Designing a minibinder against peptide deformylase

The target is bacterial peptide deformylase.

Target sequence: MAVLPIVVWPDARLRQETRRVEQVDDAVRDLYRNLVDTMYSLNGLGIAAVQIGDPTQMFIVEPALAGRDANDEPVAFINPEVVWTSEDSDKSEEGCLSFPGIYVQVDRPAKARVRALGIDGEIFEVEAEGLFARCLLHENDHLTGKLLVDFVGPLKRQMIRRKLNRQHGSEPNAA

Starting binder, the first template: NLKGSVREYFEEIMRALDKESGSGMSDEEILRKVEELAKYLEKEATRRGLTADELEIFKILLDIRRKMRRKQ

All structures and outcomes here are computed, with each verdict coming from a modelled interface rather than an experiment.

True or false: D to T at position 63 with R to Y at position 66 is predicted to favor binding? In the template's third helix, D63 rests against target N43, while R66 lies on target Y40 and forms a salt bridge with target E62. False; predicted binding is about the same, and the template stays. T63 touches Y40 and hydrogen bonds to N43, and Y66 meets target V36 and Y40. These gains may offset the lost salt bridge.

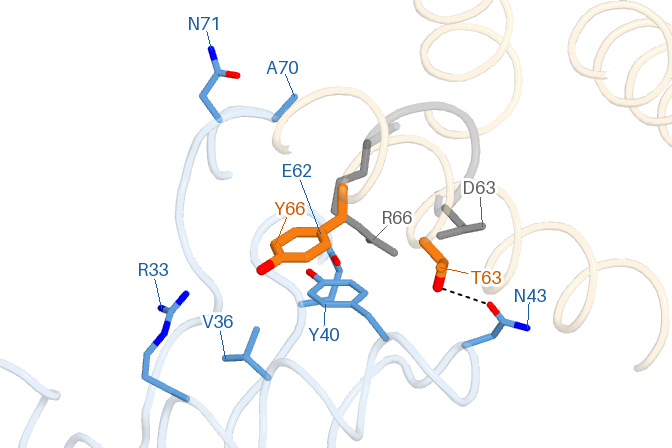
D to T at position 63 and R to Y at position 66, with old side chains gray, new ones orange, and target residues including V36, Y40, N43 and E62 blue. Each close-up shows one of several predicted models, with close polar atoms joined by dashes; a bond that most other predictions lack is treated as absent in the text.

Does a variant with D to H at position 63 and R to M at position 66 retain, exceed or fall short of the template's predicted binding? The same contacts with target N43, Y40 and E62 are at stake. It falls far short, and the binder cannot be placed reliably. Methionine offers neither arginine's charge nor tyrosine's ring, though the histidine could also be responsible.

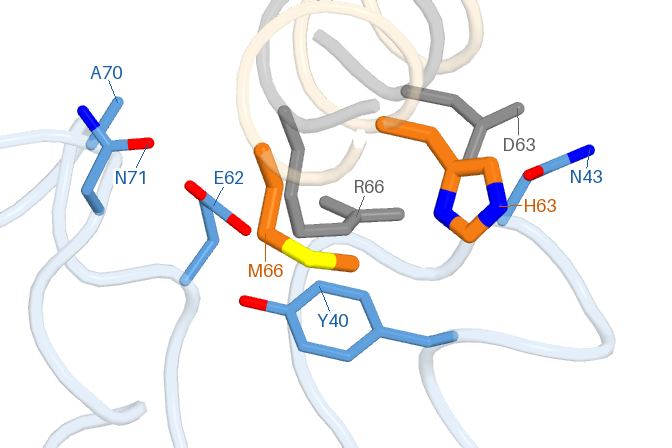
D to H at position 63 and R to M at position 66, near target Y40, N43 and E62.

What verdict would you give A to I at position 52 with E to W at position 56? Both original residues lean on target Y103, and E56 hydrogen bonds to it. Unfavorable; predicted binding drops sharply. No trustworthy complex emerges, perhaps because the larger side chains crowd the tyrosine or because the glutamate's hydrogen bond is missed.

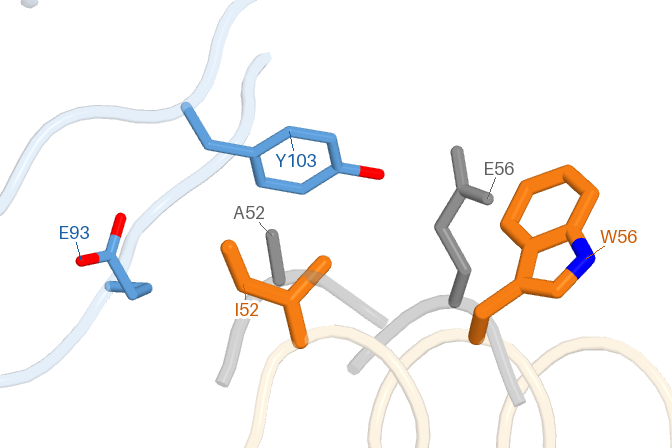
A to I at position 52 and E to W at position 56, beside target E93 and Y103.

True or false: L to I at position 62 with R to K at position 69 should improve modelled binding? Binder L62 sits against target E62, while binder R69 only grazes the target loop of D69, A70 and N71. False; modelled binding hardly moves, so neither substitution is kept. I62 adds target A64, and K69 remains peripheral. Both changes preserve side-chain character, which probably explains the tolerance.

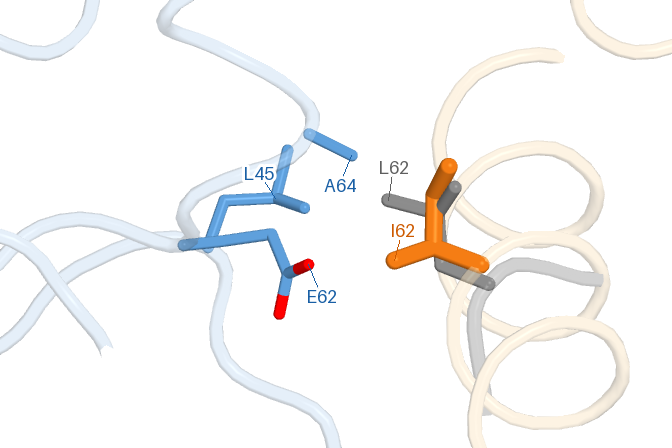
L to I at position 62, among target L45, E62 and A64.

How does predicted binding compare with the template's after R to Q at position 66 and R to Y at position 69? R66 engages target Y40 and E62, and R69 skims the loop around target A70. It falls well short, leaving the binder's placement uncertain. Glutamine may be a poor substitute against Y40 and E62, but its effect cannot be separated from the new tyrosine's.

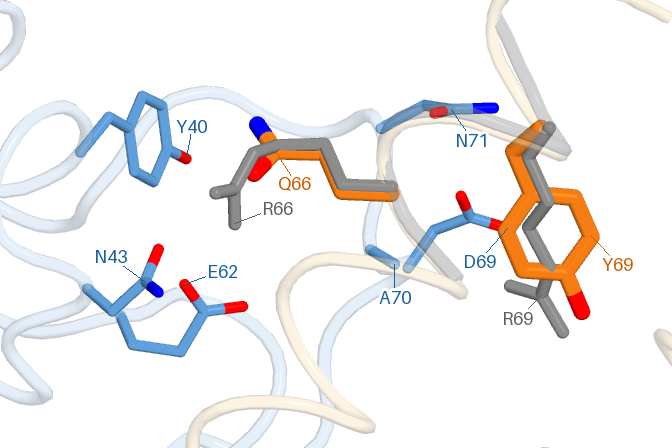
R to Q at position 66 and R to Y at position 69, overlaid on the template's pose near target Y40, E62 and A70.

What is your verdict on L to V at position 55 with E to K at position 56? L55 and E56 both contact target Y103, the glutamate adding a hydrogen bond. Unfavorable; expected binding is much weaker, with no dependable arrangement to inspect. Valine has less reach and suits helices less well, while lysine reverses a charge, so either might disturb the packing around Y103.

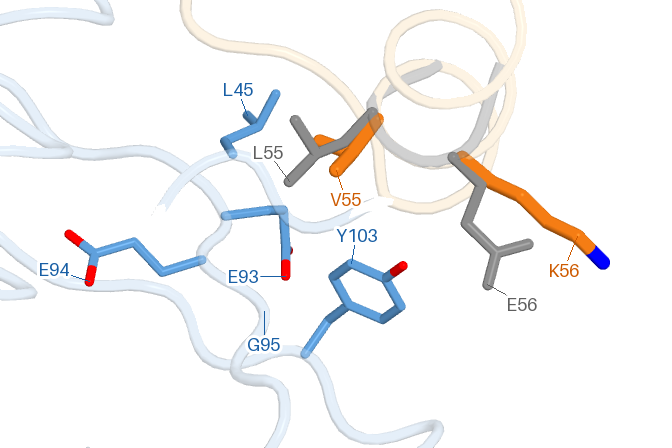
L to V at position 55 and E to K at position 56, superimposed on the template's pose by target E93 and Y103.

True or false: F to L at position 58 with R to K at position 66 would strengthen predicted binding? F58 covers the hydrophobic patch of target L45, L65 and L131, and R66 spans target Y40 and E62. False; predicted binding is far worse, and the docking is unresolved. Lysine keeps the charge but lacks arginine's flat end, which may matter against Y40, although this pair isolates neither change.

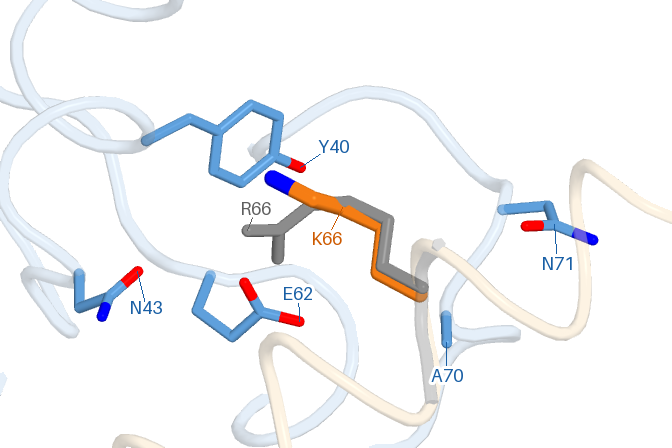
R to K at position 66, laid onto the template's pose near target Y40 and E62.

Does A to G at position 52 retain, exceed or fall short of the template's modelled binding? The alanine touches target Y103. The variant retains it, and the template is unchanged. G52 gives up that contact and makes a backbone hydrogen bond to target E93, plausibly an even trade.

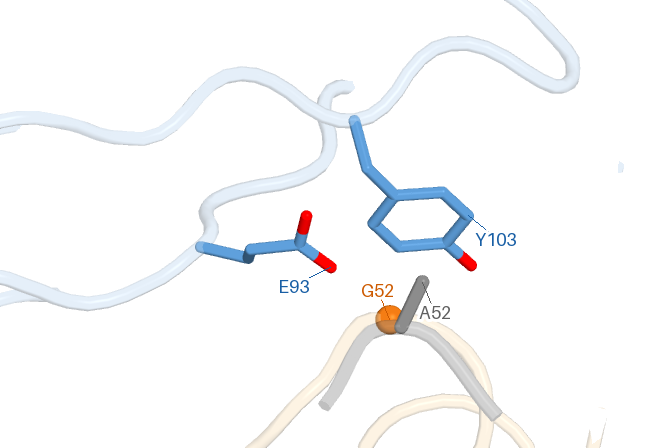
A to G at position 52, with target E93 and Y103.

How would you judge E to L at position 42 with F to L at position 58? E42, in the binder's second helix, scarcely reaches target A64, while F58 lies on target L45, L65 and L131. Favorable; predicted binding goes up, and this variant becomes the template. L42 brushes target A64, L65 and L131, and L58 only grazes L131. Elsewhere, binder T46 gains target E129, binder L55 gains L131, and binder L62 gains A64. Removing a charge and some bulk beside the hydrophobic patch may let the helices settle better, though neither substitution can be credited alone. Since L58 is acceptable here, K66 looks the likelier cause of the earlier loss, unless L42 compensates.

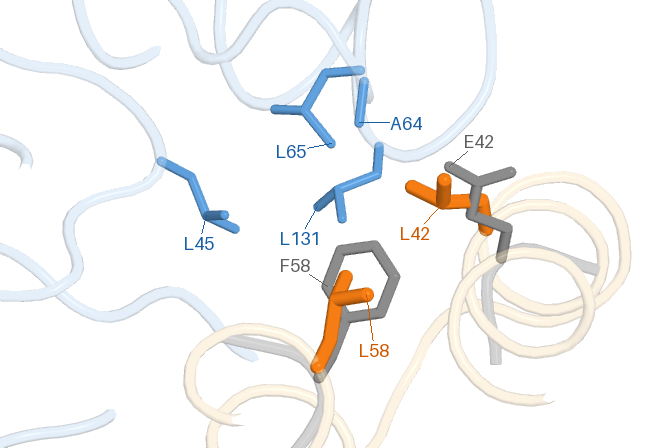
E to L at position 42 and F to L at position 58, facing target L45, A64, L65 and L131.

True or false: on this new template, A to G at position 52 is expected to favor binding? A52 now touches both E93 and Y103 of the target. False; expected binding is essentially unaffected, and alanine stays. Glycine's backbone again hydrogen bonds to E93, apparently making up for the missing methyl group.

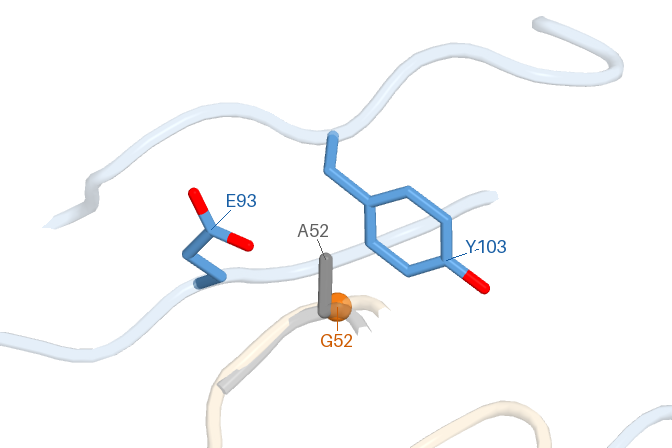
A to G at position 52 in the updated template, beside target E93 and Y103.

With A to E at position 52 and R to L at position 65, does predicted binding match, beat or trail the template's? A52 contacts target E93 and Y103, and binder R65 contacts target A70. It trails. E52 keeps Y103 but loses E93, while the new leucine still reaches A70. Repulsion between the glutamates is a plausible cause, as is removing a positive charge near acidic target residues.

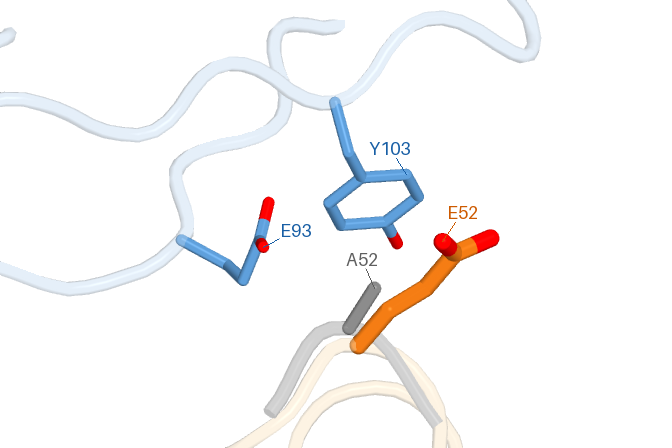
A to E at position 52, next to target E93 and Y103.

What verdict fits T to A at position 46 with K to F at position 59? T46 rests on target E129 and G130, and K59 runs along target N43 and L45. Unfavorable; computed binding falls steeply, and the new contacts cannot be read with confidence. Alanine may leave a gap, or the rigid phenyl ring may not suit a partly polar site that accommodates flexible lysine.

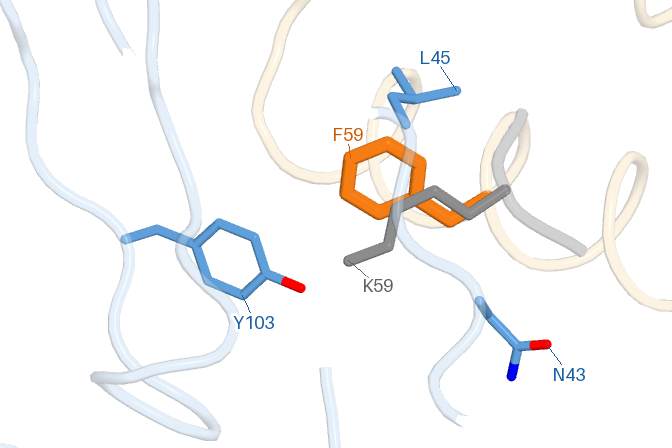
K to F at position 59, near target N43, L45 and Y103.

True or false: L to I at position 42 with A to Q at position 45 would raise predicted binding? L42 lightly touches target A64, L65 and L131, and binder A45 sits on L131. False; predicted binding declines. I42 packs against A64 and L65, and Q45 contacts target G130 and L131 and hydrogen bonds to target S92. However, binder T46 loses target E129 and G130, and binder L55 loses L131. The new side chains seem to gain contacts at their neighbors' expense.

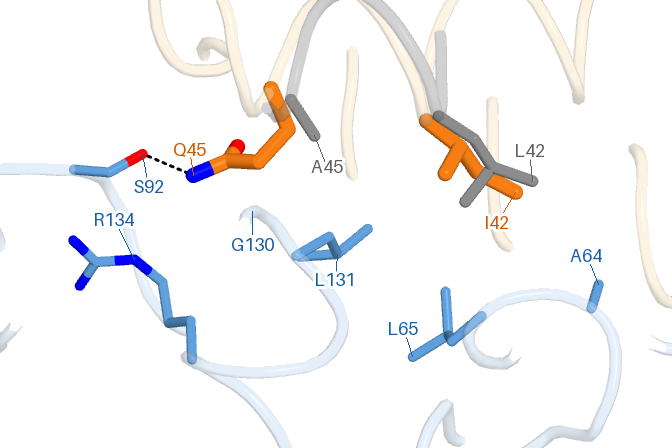
L to I at position 42 and A to Q at position 45, with target A64, L65, S92, G130 and L131.

Does R to K at position 69 alone retain, exceed or fall short of the template's expected binding? Here R69 lies against target A70. The variant retains it and is not carried forward. K69 forms a salt bridge with target D69 and touches target N71. An ion pair at the rim competes with water, which may be why it adds little.

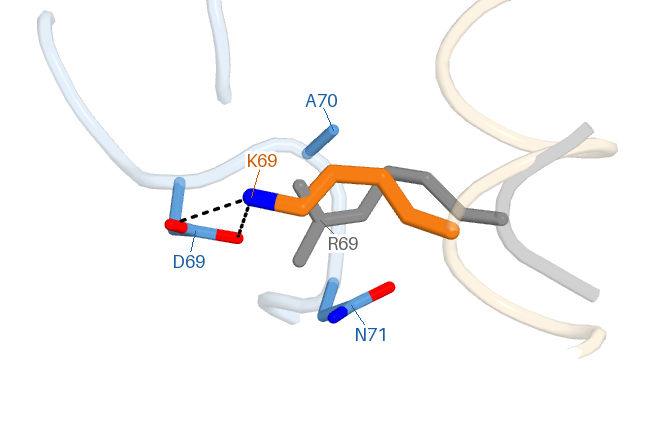
R to K at position 69, by target D69, A70 and N71.

What verdict would you give A to S at position 45? The binder's alanine sits against target L131. Favorable; predicted binding rises, and the variant becomes the template. S45 keeps that contact, adds target G130 and hydrogen bonds to the backbone of L131, while binder L42 settles onto target L65. The hydroxyl probably satisfies a backbone polar group while being small enough to leave nearby packing intact.

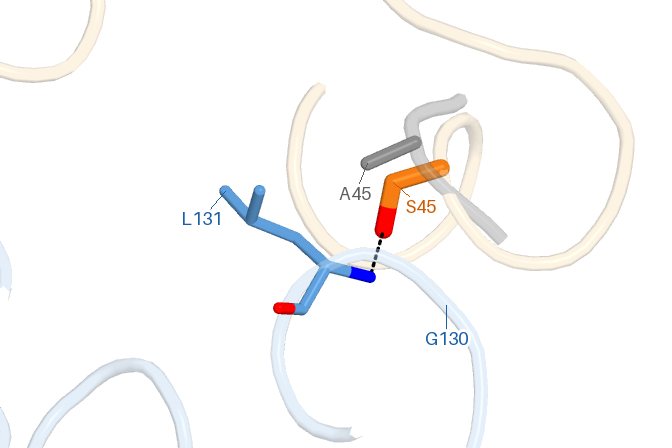
A to S at position 45, against target G130 and L131.

True or false: E to A at position 36 with S to A at position 45 is predicted to help binding? E36 has no consistent contact with the target, while S45 touches target G130 and bonds to the backbone of target L131. False; predicted binding weakens. A36 makes no steady contact either, binder A45 keeps only its packing against L131, and binder L42 loosens from target L65. Losing the hydroxyl is the likeliest cause, though position 36 is not tested alone.

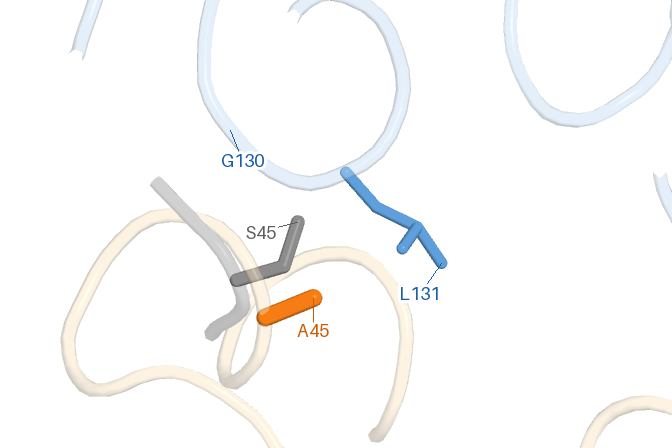
S to A at position 45, beside target G130 and L131.

Which design is best overall? It carries E to L at position 42, A to S at position 45 and F to L at position 58. Its interface is confidently modelled, and it is predicted to bind far better than the start.

Final sequence: NLKGSVREYFEEIMRALDKESGSGMSDEEILRKVEELAKYLLKESTRRGLTADELEILKILLDIRRKMRRKQ

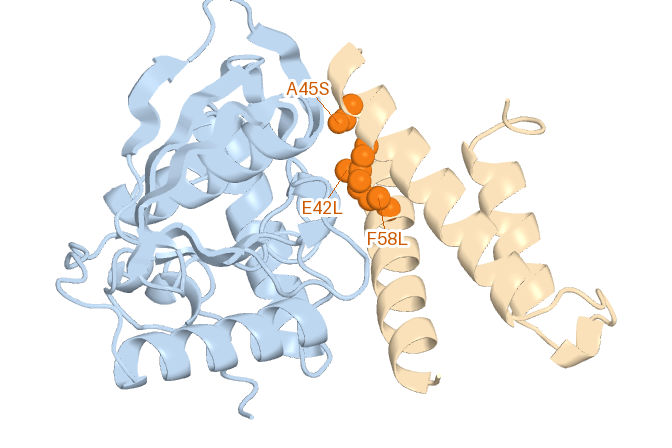
The whole final complex, with the target pale blue, the binder pale orange, and side chains that differ from the start as orange spheres.

What does this target want from a binder? On the second helix, the predictions favor leucine at position 42 against target A64 and L65, together with leucine at 58, which itself makes little contact. They also favor a small hydrogen-bonding serine at 45 for the backbone of target L131, the only gain traced to a single substitution. Threonine at 46 covers target E129 and G130.

On the third helix, the favored design surrounds target Y103 with a small residue at 52, leucine at 55, and hydrogen-bonding glutamate and lysine at 56 and 59. An aliphatic side chain at 62 meets target E62 and A64, aspartate at 63 meets target N43, and arginine at 65 forms a salt bridge with E62. Position 66 seems to need a flat group against target Y40, either arginine or, alongside threonine at 63, tyrosine. Position 69 accepts arginine or lysine.

The predictions discourage bulk or negative charge at 52, replacing the other residues around Y103, trimming 46, glutamine at 45, and methionine, glutamine or lysine at 66. Each of these warnings comes from paired substitutions, so it applies most firmly to the combination tried.